# Editing a minibinder for a DUF5131 protein

Our target is a DUF5131 domain-containing protein from Bacillota.

Target sequence: MTSMSDFSDWEEEWRTSVFDKISENPQHVFLFLTKRPEYIQFETDLNQVWIGITVTTEREKSRIAAMRENIKENNYFITFEPLFGELGSLDLDGIGWVVIGTETGNRKGEITAEKEWIINIARQAKVKNVPVFMKESLLDIVGEENMLQELPKGFR

Starting binder: MEEFINIDGINVRVKFPKGIPESSREELVERFVKVFRKSKFSPKSPFPKLFMFILNPAELPGLSSDSPILVLVEIEDENSLDVDFYPQ

Predicted starting complex, target first:
Amino acid sequence: MTSMSDFSDWEEEWRTSVFDKISENPQHVFLFLTKRPEYIQFETDLNQVWIGITVTTEREKSRIAAMRENIKENNYFITFEPLFGELGSLDLDGIGWVVIGTETGNRKGEITAEKEWIINIARQAKVKNVPVFMKESLLDIVGEENMLQELPKGFR
Amino acid sequence: MEEFINIDGINVRVKFPKGIPESSREELVERFVKVFRKSKFSPKSPFPKLFMFILNPAELPGLSSDSPILVLVEIEDENSLDVDFYPQ
Repeated sequence: MTSMSDFSDWEEEWRTSVFDKISENPQHVFLFLTKRPEYIQFETDLNQVWIGITVTTEREKSRIAAMRENIKENNYFITFEPLFGELGSLDLDGIGWVVIGTETGNRKGEITAEKEWIINIARQAKVKNVPVFMKESLLDIVGEENMLQELPKGFR
Repeated sequence: MEEFINIDGINVRVKFPKGIPESSREELVERFVKVFRKSKFSPKSPFPKLFMFILNPAELPGLSSDSPILVLVEIEDENSLDVDFYPQ
């Protein structure tokens, strides 16, 4: 395994060790992120565990269906960060939280998200009663009146 | 505003709520450090990319004394964390 940050790369021994620590901390919420949900078969009954995927472009939308297929009976979230384009229609059934962000660094060739891309995601999430969390970098793009920093009920 | 601190060899970038007095910033960090150490998580071990604490910051100057604070922690690399405080 070459990356400790992607849940799909964890060995079973590491996964067991981390989950033992999670069980010792029932007051906290733990979010695991992957770009490769198709490589995971996973299930847990721990309500404080959230599994999420990164979707930054239209072609990555298939990760949403793959997450449901391979990672059953979990609290799901999606991070649209960094958002690199318009995503169109999203299937947000069963998704408990969405996070939206954009590149804000000084890297050459960086893509800054457009307001319409962000609002499209937020609108679809609202239709499905999915809380939306917009990273602070979006404030200058969507304006204060459109900023959302909502949390799922299970985080309380 | 942000501040850089070191906790047990880990470099931590901390972002504070706007308008918070310096004494409240120091206490907020101290409370976070206690919770973080009790959790026994480290960026050097298998670890969630992102996790959250809820702090009950009773009697912090410049913040509501009864409002919980969401602490969002993100691992940047094996030696670095970002910590954001969101008063509710």

Every structure and outcome here is a computed prediction, not an assay result.

## Mutant 1

We change binder phenylalanine 47 to tyrosine, and computed binding goes up. The starting binder has no reliable placement, whereas Tyr47, in a loop, rests against target Met4 and Ser5. Its hydroxyl may suit these partly polar surroundings. This is the best design so far.

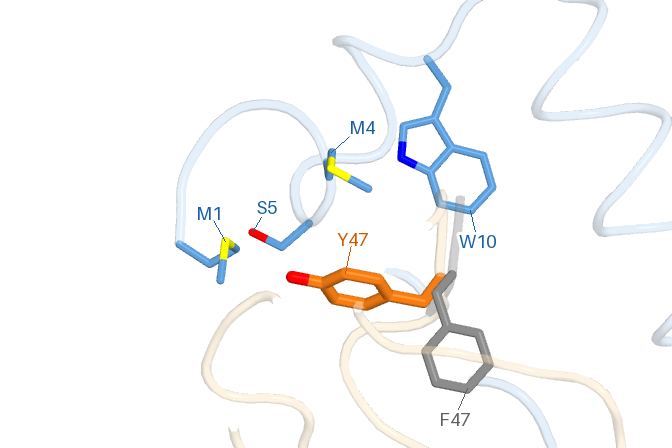
Phenylalanine 47 to tyrosine near target Met4 and Ser5, with the old side chain gray, the new orange and target residues blue. Throughout, dashed lines are the polar contacts of just the one model drawn; the text goes by what most predictions agree on, which may be fewer bonds.

## Mutant 2

Next come valine 35 to phenylalanine, glutamate 76 to aspartate and glutamate 78 to aspartate. The mutant underperforms in silico, and its placement becomes uncertain. The binder's helical Val35 only grazed target His28, and neither glutamate made lasting contact, so the cause is unclear. We keep mutant 1.

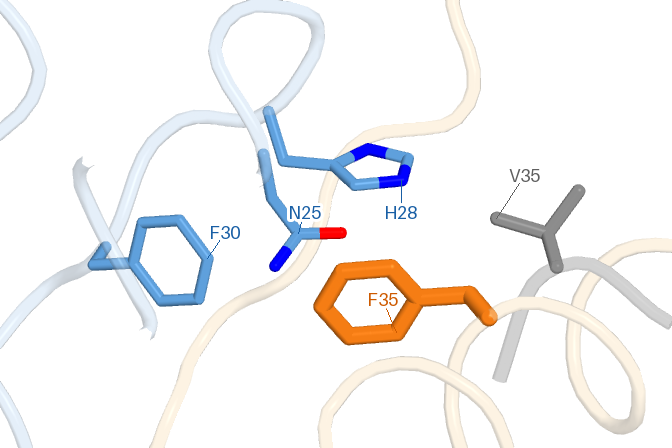
Valine 35 to phenylalanine, with target Asn25, His28 and Phe30.

## Mutant 3

Now try serine 39 to isoleucine, methionine 52 to leucine and isoleucine 54 to glutamine. The predicted gain is large. Where binder Ser39 skimmed target Lys21 and Asn25, isoleucine meets His28 and Phe30, plausibly a good hydrophobic match. On the binder's third strand, Leu52 keeps the backbone hydrogen bond to target Val29 and contact with Phe155, trading Leu31 and Trp97 for Pro152. Gln54 makes only glancing contact. We carry all three forward, sharing the credit.

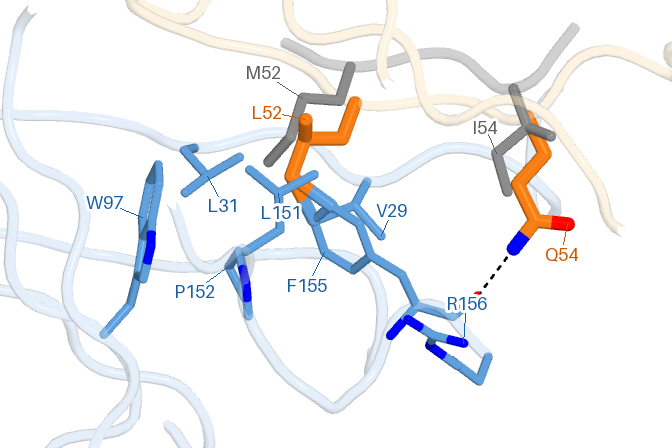
Methionine 52 to leucine and isoleucine 54 to glutamine, with target Val29, Pro152 and Phe155.

## Mutant 4

With proline 43 to isoleucine, proline 46 to phenylalanine and proline 87 to isoleucine, the modelled interface deteriorates sharply. Binder Pro46 nestled against target Met4, Trp10 and Trp14; phenylalanine retains only Met4. Neither isoleucine finds a steady partner. Removing prolines may loosen the loop, and we stay with mutant 3.

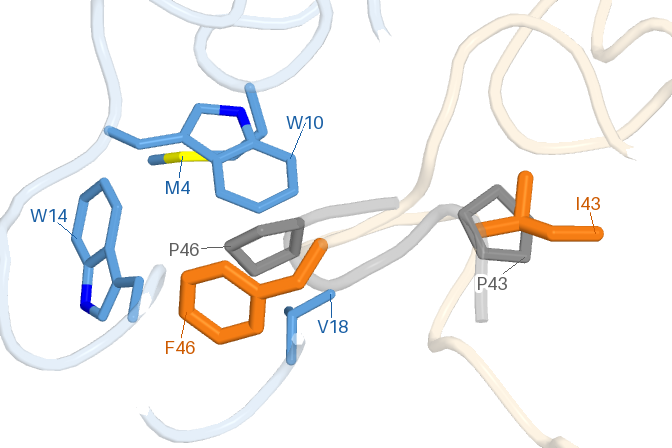
Proline 46 to phenylalanine and proline 43 to isoleucine, with target Met4, Trp10 and Trp14.

## Mutant 5

Here we make lysine 15 to glutamate, proline 48 to alanine and leucine 52 to phenylalanine. Computed binding drops steeply, with no dependable placement. Binder Lys15 had formed a salt bridge with target Glu136, which glutamate would repel. Pro48 had lain against target Phe30 and Phe32, and Leu52 against Pro152 and Phe155. Any of these edits could be responsible; none is kept.

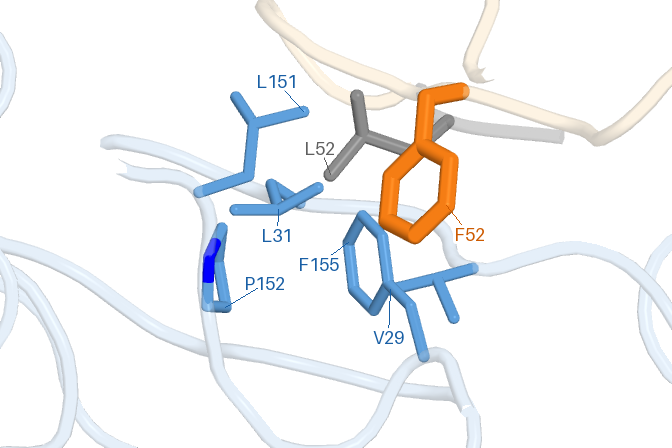
Leucine 52 to phenylalanine, laid onto the earlier design's pose, with target Val29, Pro152 and Phe155.

## Mutant 6

Take isoleucine 39 to serine, tyrosine 47 to phenylalanine and phenylalanine 51 to tyrosine. The result is a predicted loss. Binder Ser39 gives up target His28 and Phe30, while Phe47 loses tyrosine's backbone bond to Met4. Binder Tyr51 adds a hydrogen bond to target His28, apparently not enough to compensate. Mutant 3 stands.

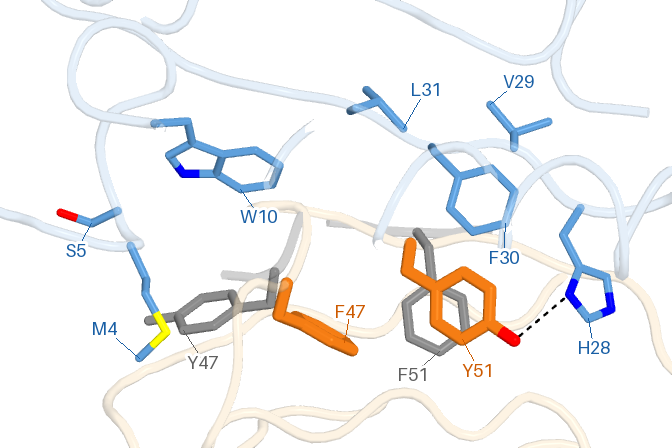
Phenylalanine 51 to tyrosine and tyrosine 47 to phenylalanine, with target Met4, His28 and Phe30.

## Mutant 7

On its own, proline 46 to glutamate is predicted to impair binding severely. The binder's position becomes uncertain. A flexible, charged side chain is probably a poor substitute for a rigid ring against target Trp10 and Trp14. We keep the proline.

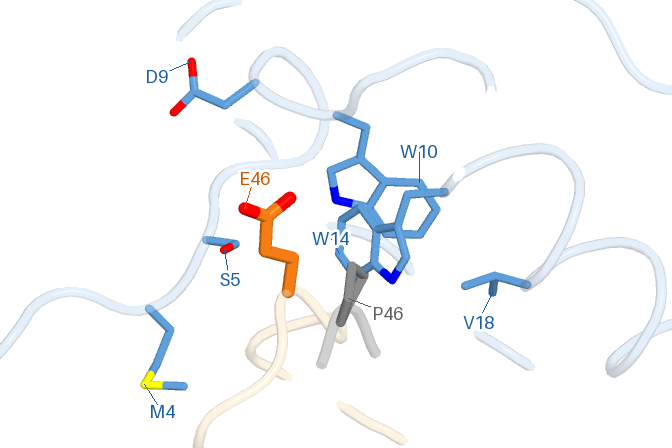
Proline 46 to glutamate, with target Met4, Trp10 and Trp14.

## Mutant 8

Pair proline 46 to glutamate with tyrosine 86 to phenylalanine, and the mutant underperforms badly in silico. Binder Phe86 preserves tyrosine's contacts with target Phe133 and Leu151. Glu46 reaches both target tryptophans, but it and neighbouring Tyr47 lose Met4, suggesting a disturbed loop. We discard both edits.

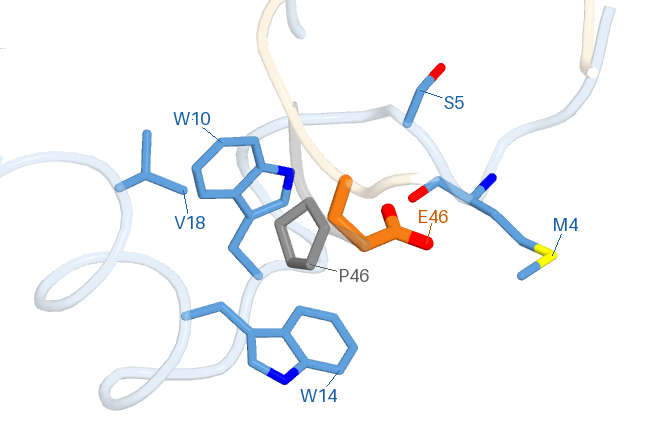
Proline 46 to glutamate, with target Met4, Ser5, Trp10 and Trp14.

## Mutant 9

We change phenylalanine 53 to leucine, and the modelled interface improves. Both side chains touch target His28, but the binder's adjacent Gln54 now hydrogen-bonds with Gln27 and His28. Perhaps the smaller residue lets the strand settle closer. This becomes the best design so far.

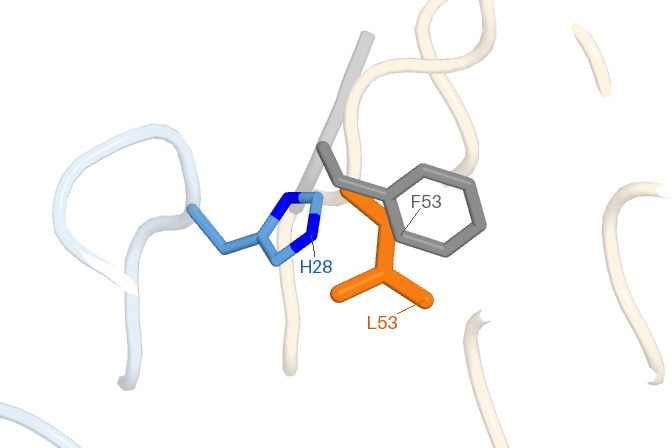
Phenylalanine 53 to leucine, with target His28.

## Mutant 10

Combining tyrosine 47 to glutamate with phenylalanine 51 to tryptophan brings a predicted gain. Binder Glu47 leaves target Met4 and Ser5 for Met1, so an aromatic ring seems dispensable here. Trp51 stays against target Phe30, offering a broader ring, and binder Ser45 picks up Trp14. We cannot separate the edits, and both go forward.

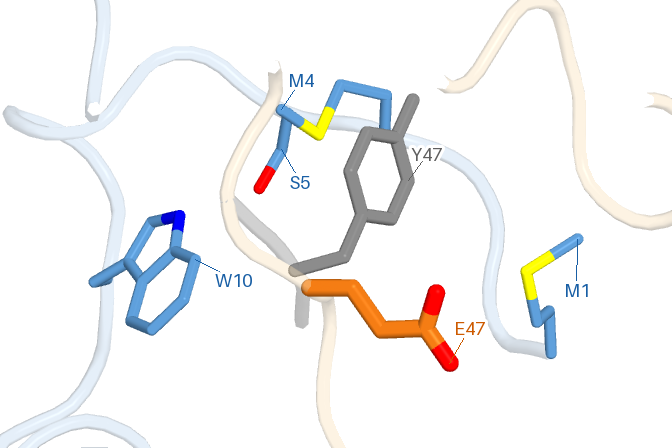
Tyrosine 47 to glutamate, with target Met1, Met4 and Ser5.

## Mutant 11

Consider leucine 50 to serine, glutamate 78 to isoleucine and tyrosine 86 to histidine. Computed binding falls a long way. Binder Ser50 keeps the backbone bond to target Leu31 but loses leucine's hydrophobic contacts with Leu31, Phe77 and Trp97. Ile78 lets go of target Ser3, and His86 of Phe133. Backbone pairing alone seems insufficient. Mutant 10 remains the best design so far.

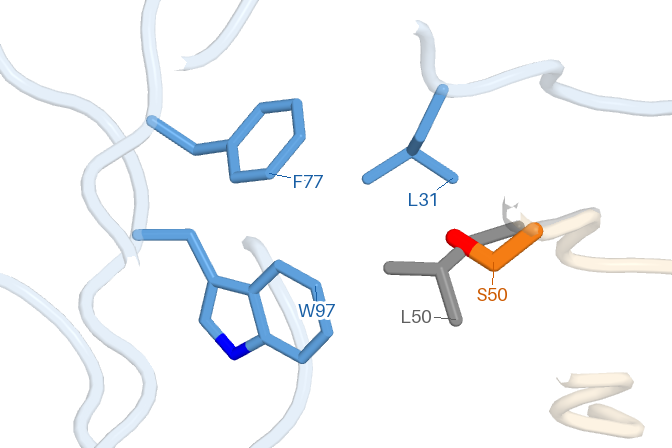
Leucine 50 to serine, with target Leu31, Phe77 and Trp97.

## Mutant 12

Changing proline 46 to tryptophan is predicted to impair binding. Despite its size, the new ring makes no lasting contact, forfeiting target Trp10 and Trp14. Loop shape likely matters more here than hydrophobic bulk. Proline stays.

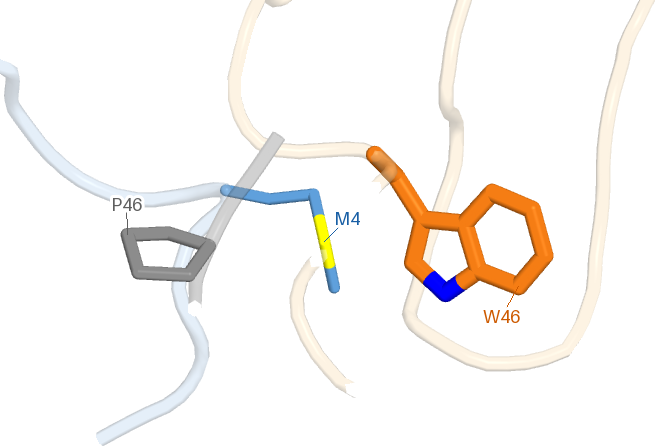
Proline 46 to tryptophan, with the old binder laid onto the new pose and target Met4 drawn.

## Mutant 13

With glutamate 74 to glutamine, computed binding is essentially unchanged. On the binder's fourth strand, a salt bridge to target Lys135 becomes a hydrogen bond, while binder Arg13 gains a salt bridge to Glu136. These may offset each other. We retain glutamate.

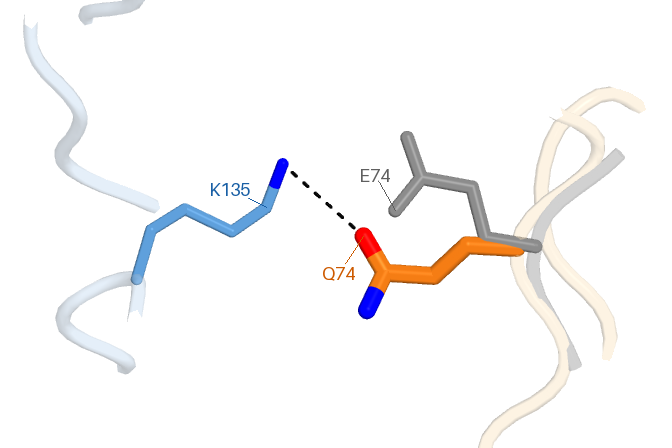
Glutamate 74 to glutamine, with target Lys135.

## Mutant 14

Now we make isoleucine 39 to leucine, leucine 53 to tyrosine and glutamate 78 to aspartate. The predicted loss is large. Binder Leu39 loses target His28, despite gaining a backbone bond to Lys21. Tyr53 loses target Phe30, and the shorter Asp78 loses Ser3. Side-chain shape may matter at these sites; we adopt none of the edits.

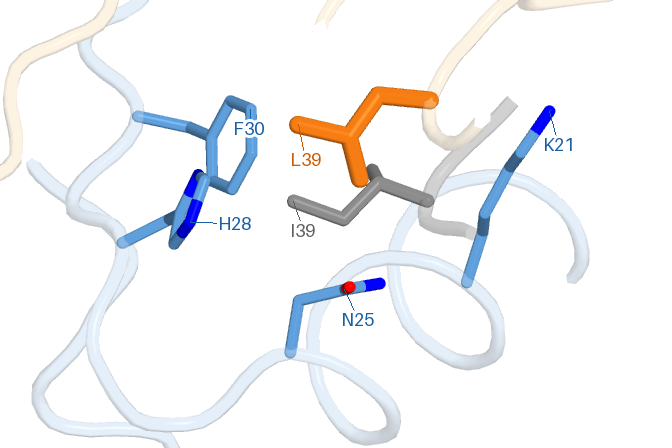
Isoleucine 39 to leucine, with target Lys21, His28 and Phe30.

## Mutant 15

With phenylalanine 41 to tyrosine, proline 43 to threonine and proline 46 to arginine, the modelled interface deteriorates greatly. Binder Phe41 sat among target Val18, Lys21, Ile22 and Phe30; tyrosine holds none of them, perhaps because its hydroxyl is hard to bury. Thr43 loses a backbone bond to target Thr2, and Arg46 loses Trp10. These edits are dropped.

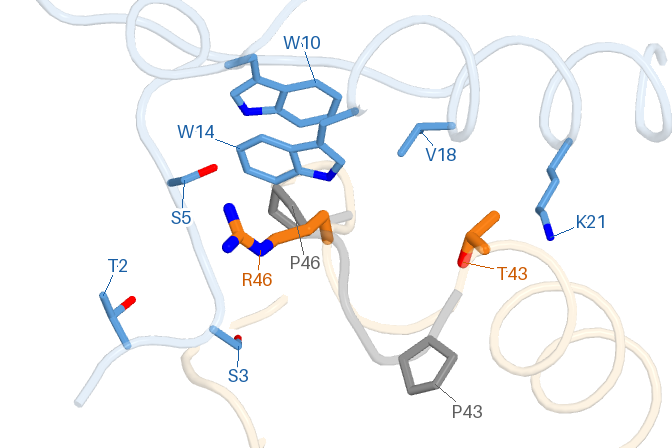
Proline 46 to arginine and proline 43 to threonine, with target Thr2, Trp10 and Trp14.

## What this target wants

The overall best is mutant 10, which far outperforms the start in silico and has a confidently modelled interface.

Final binder: MEEFINIDGINVRVKFPKGIPESSREELVERFVKVFRKIKFSPKSPEPKLWLLQLNPAELPGLSSDSPILVLVEIEDENSLDVDFYPQ

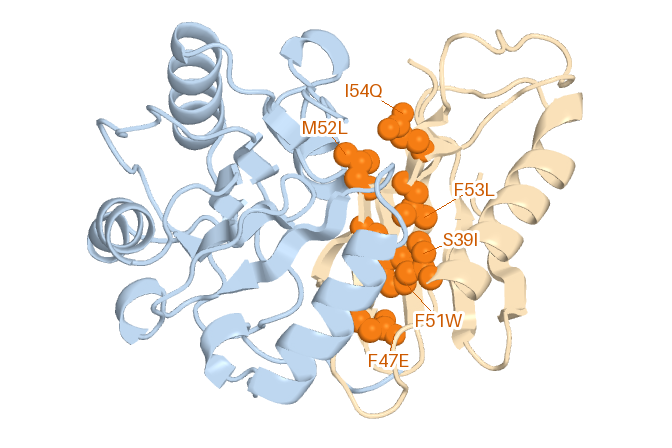
The final complex, target pale blue and binder pale orange, with side chains that differ from the start as orange spheres.

The predictions favor a binder strand paired with target Val29 and Leu31, carrying hydrophobic Leu50, Trp51, Leu52 and Leu53. Nearby, they favor nonpolar Ile39, Phe41 and Pro48 around target Phe30, and rigid Pro46 against Trp10 and Trp14. Binder Tyr86 covers target Phe133 and Leu151, and Lys15 complements Glu136. Position 47 accommodates tyrosine or glutamate, and position 74 glutamate or glutamine.

The clearest things to avoid, in these models, are replacing Pro46 and restoring phenylalanine at 53. Serine at 39 or 50, tyrosine at 41 and charge reversal at 15 also look unfavorable, though each was judged alongside other edits.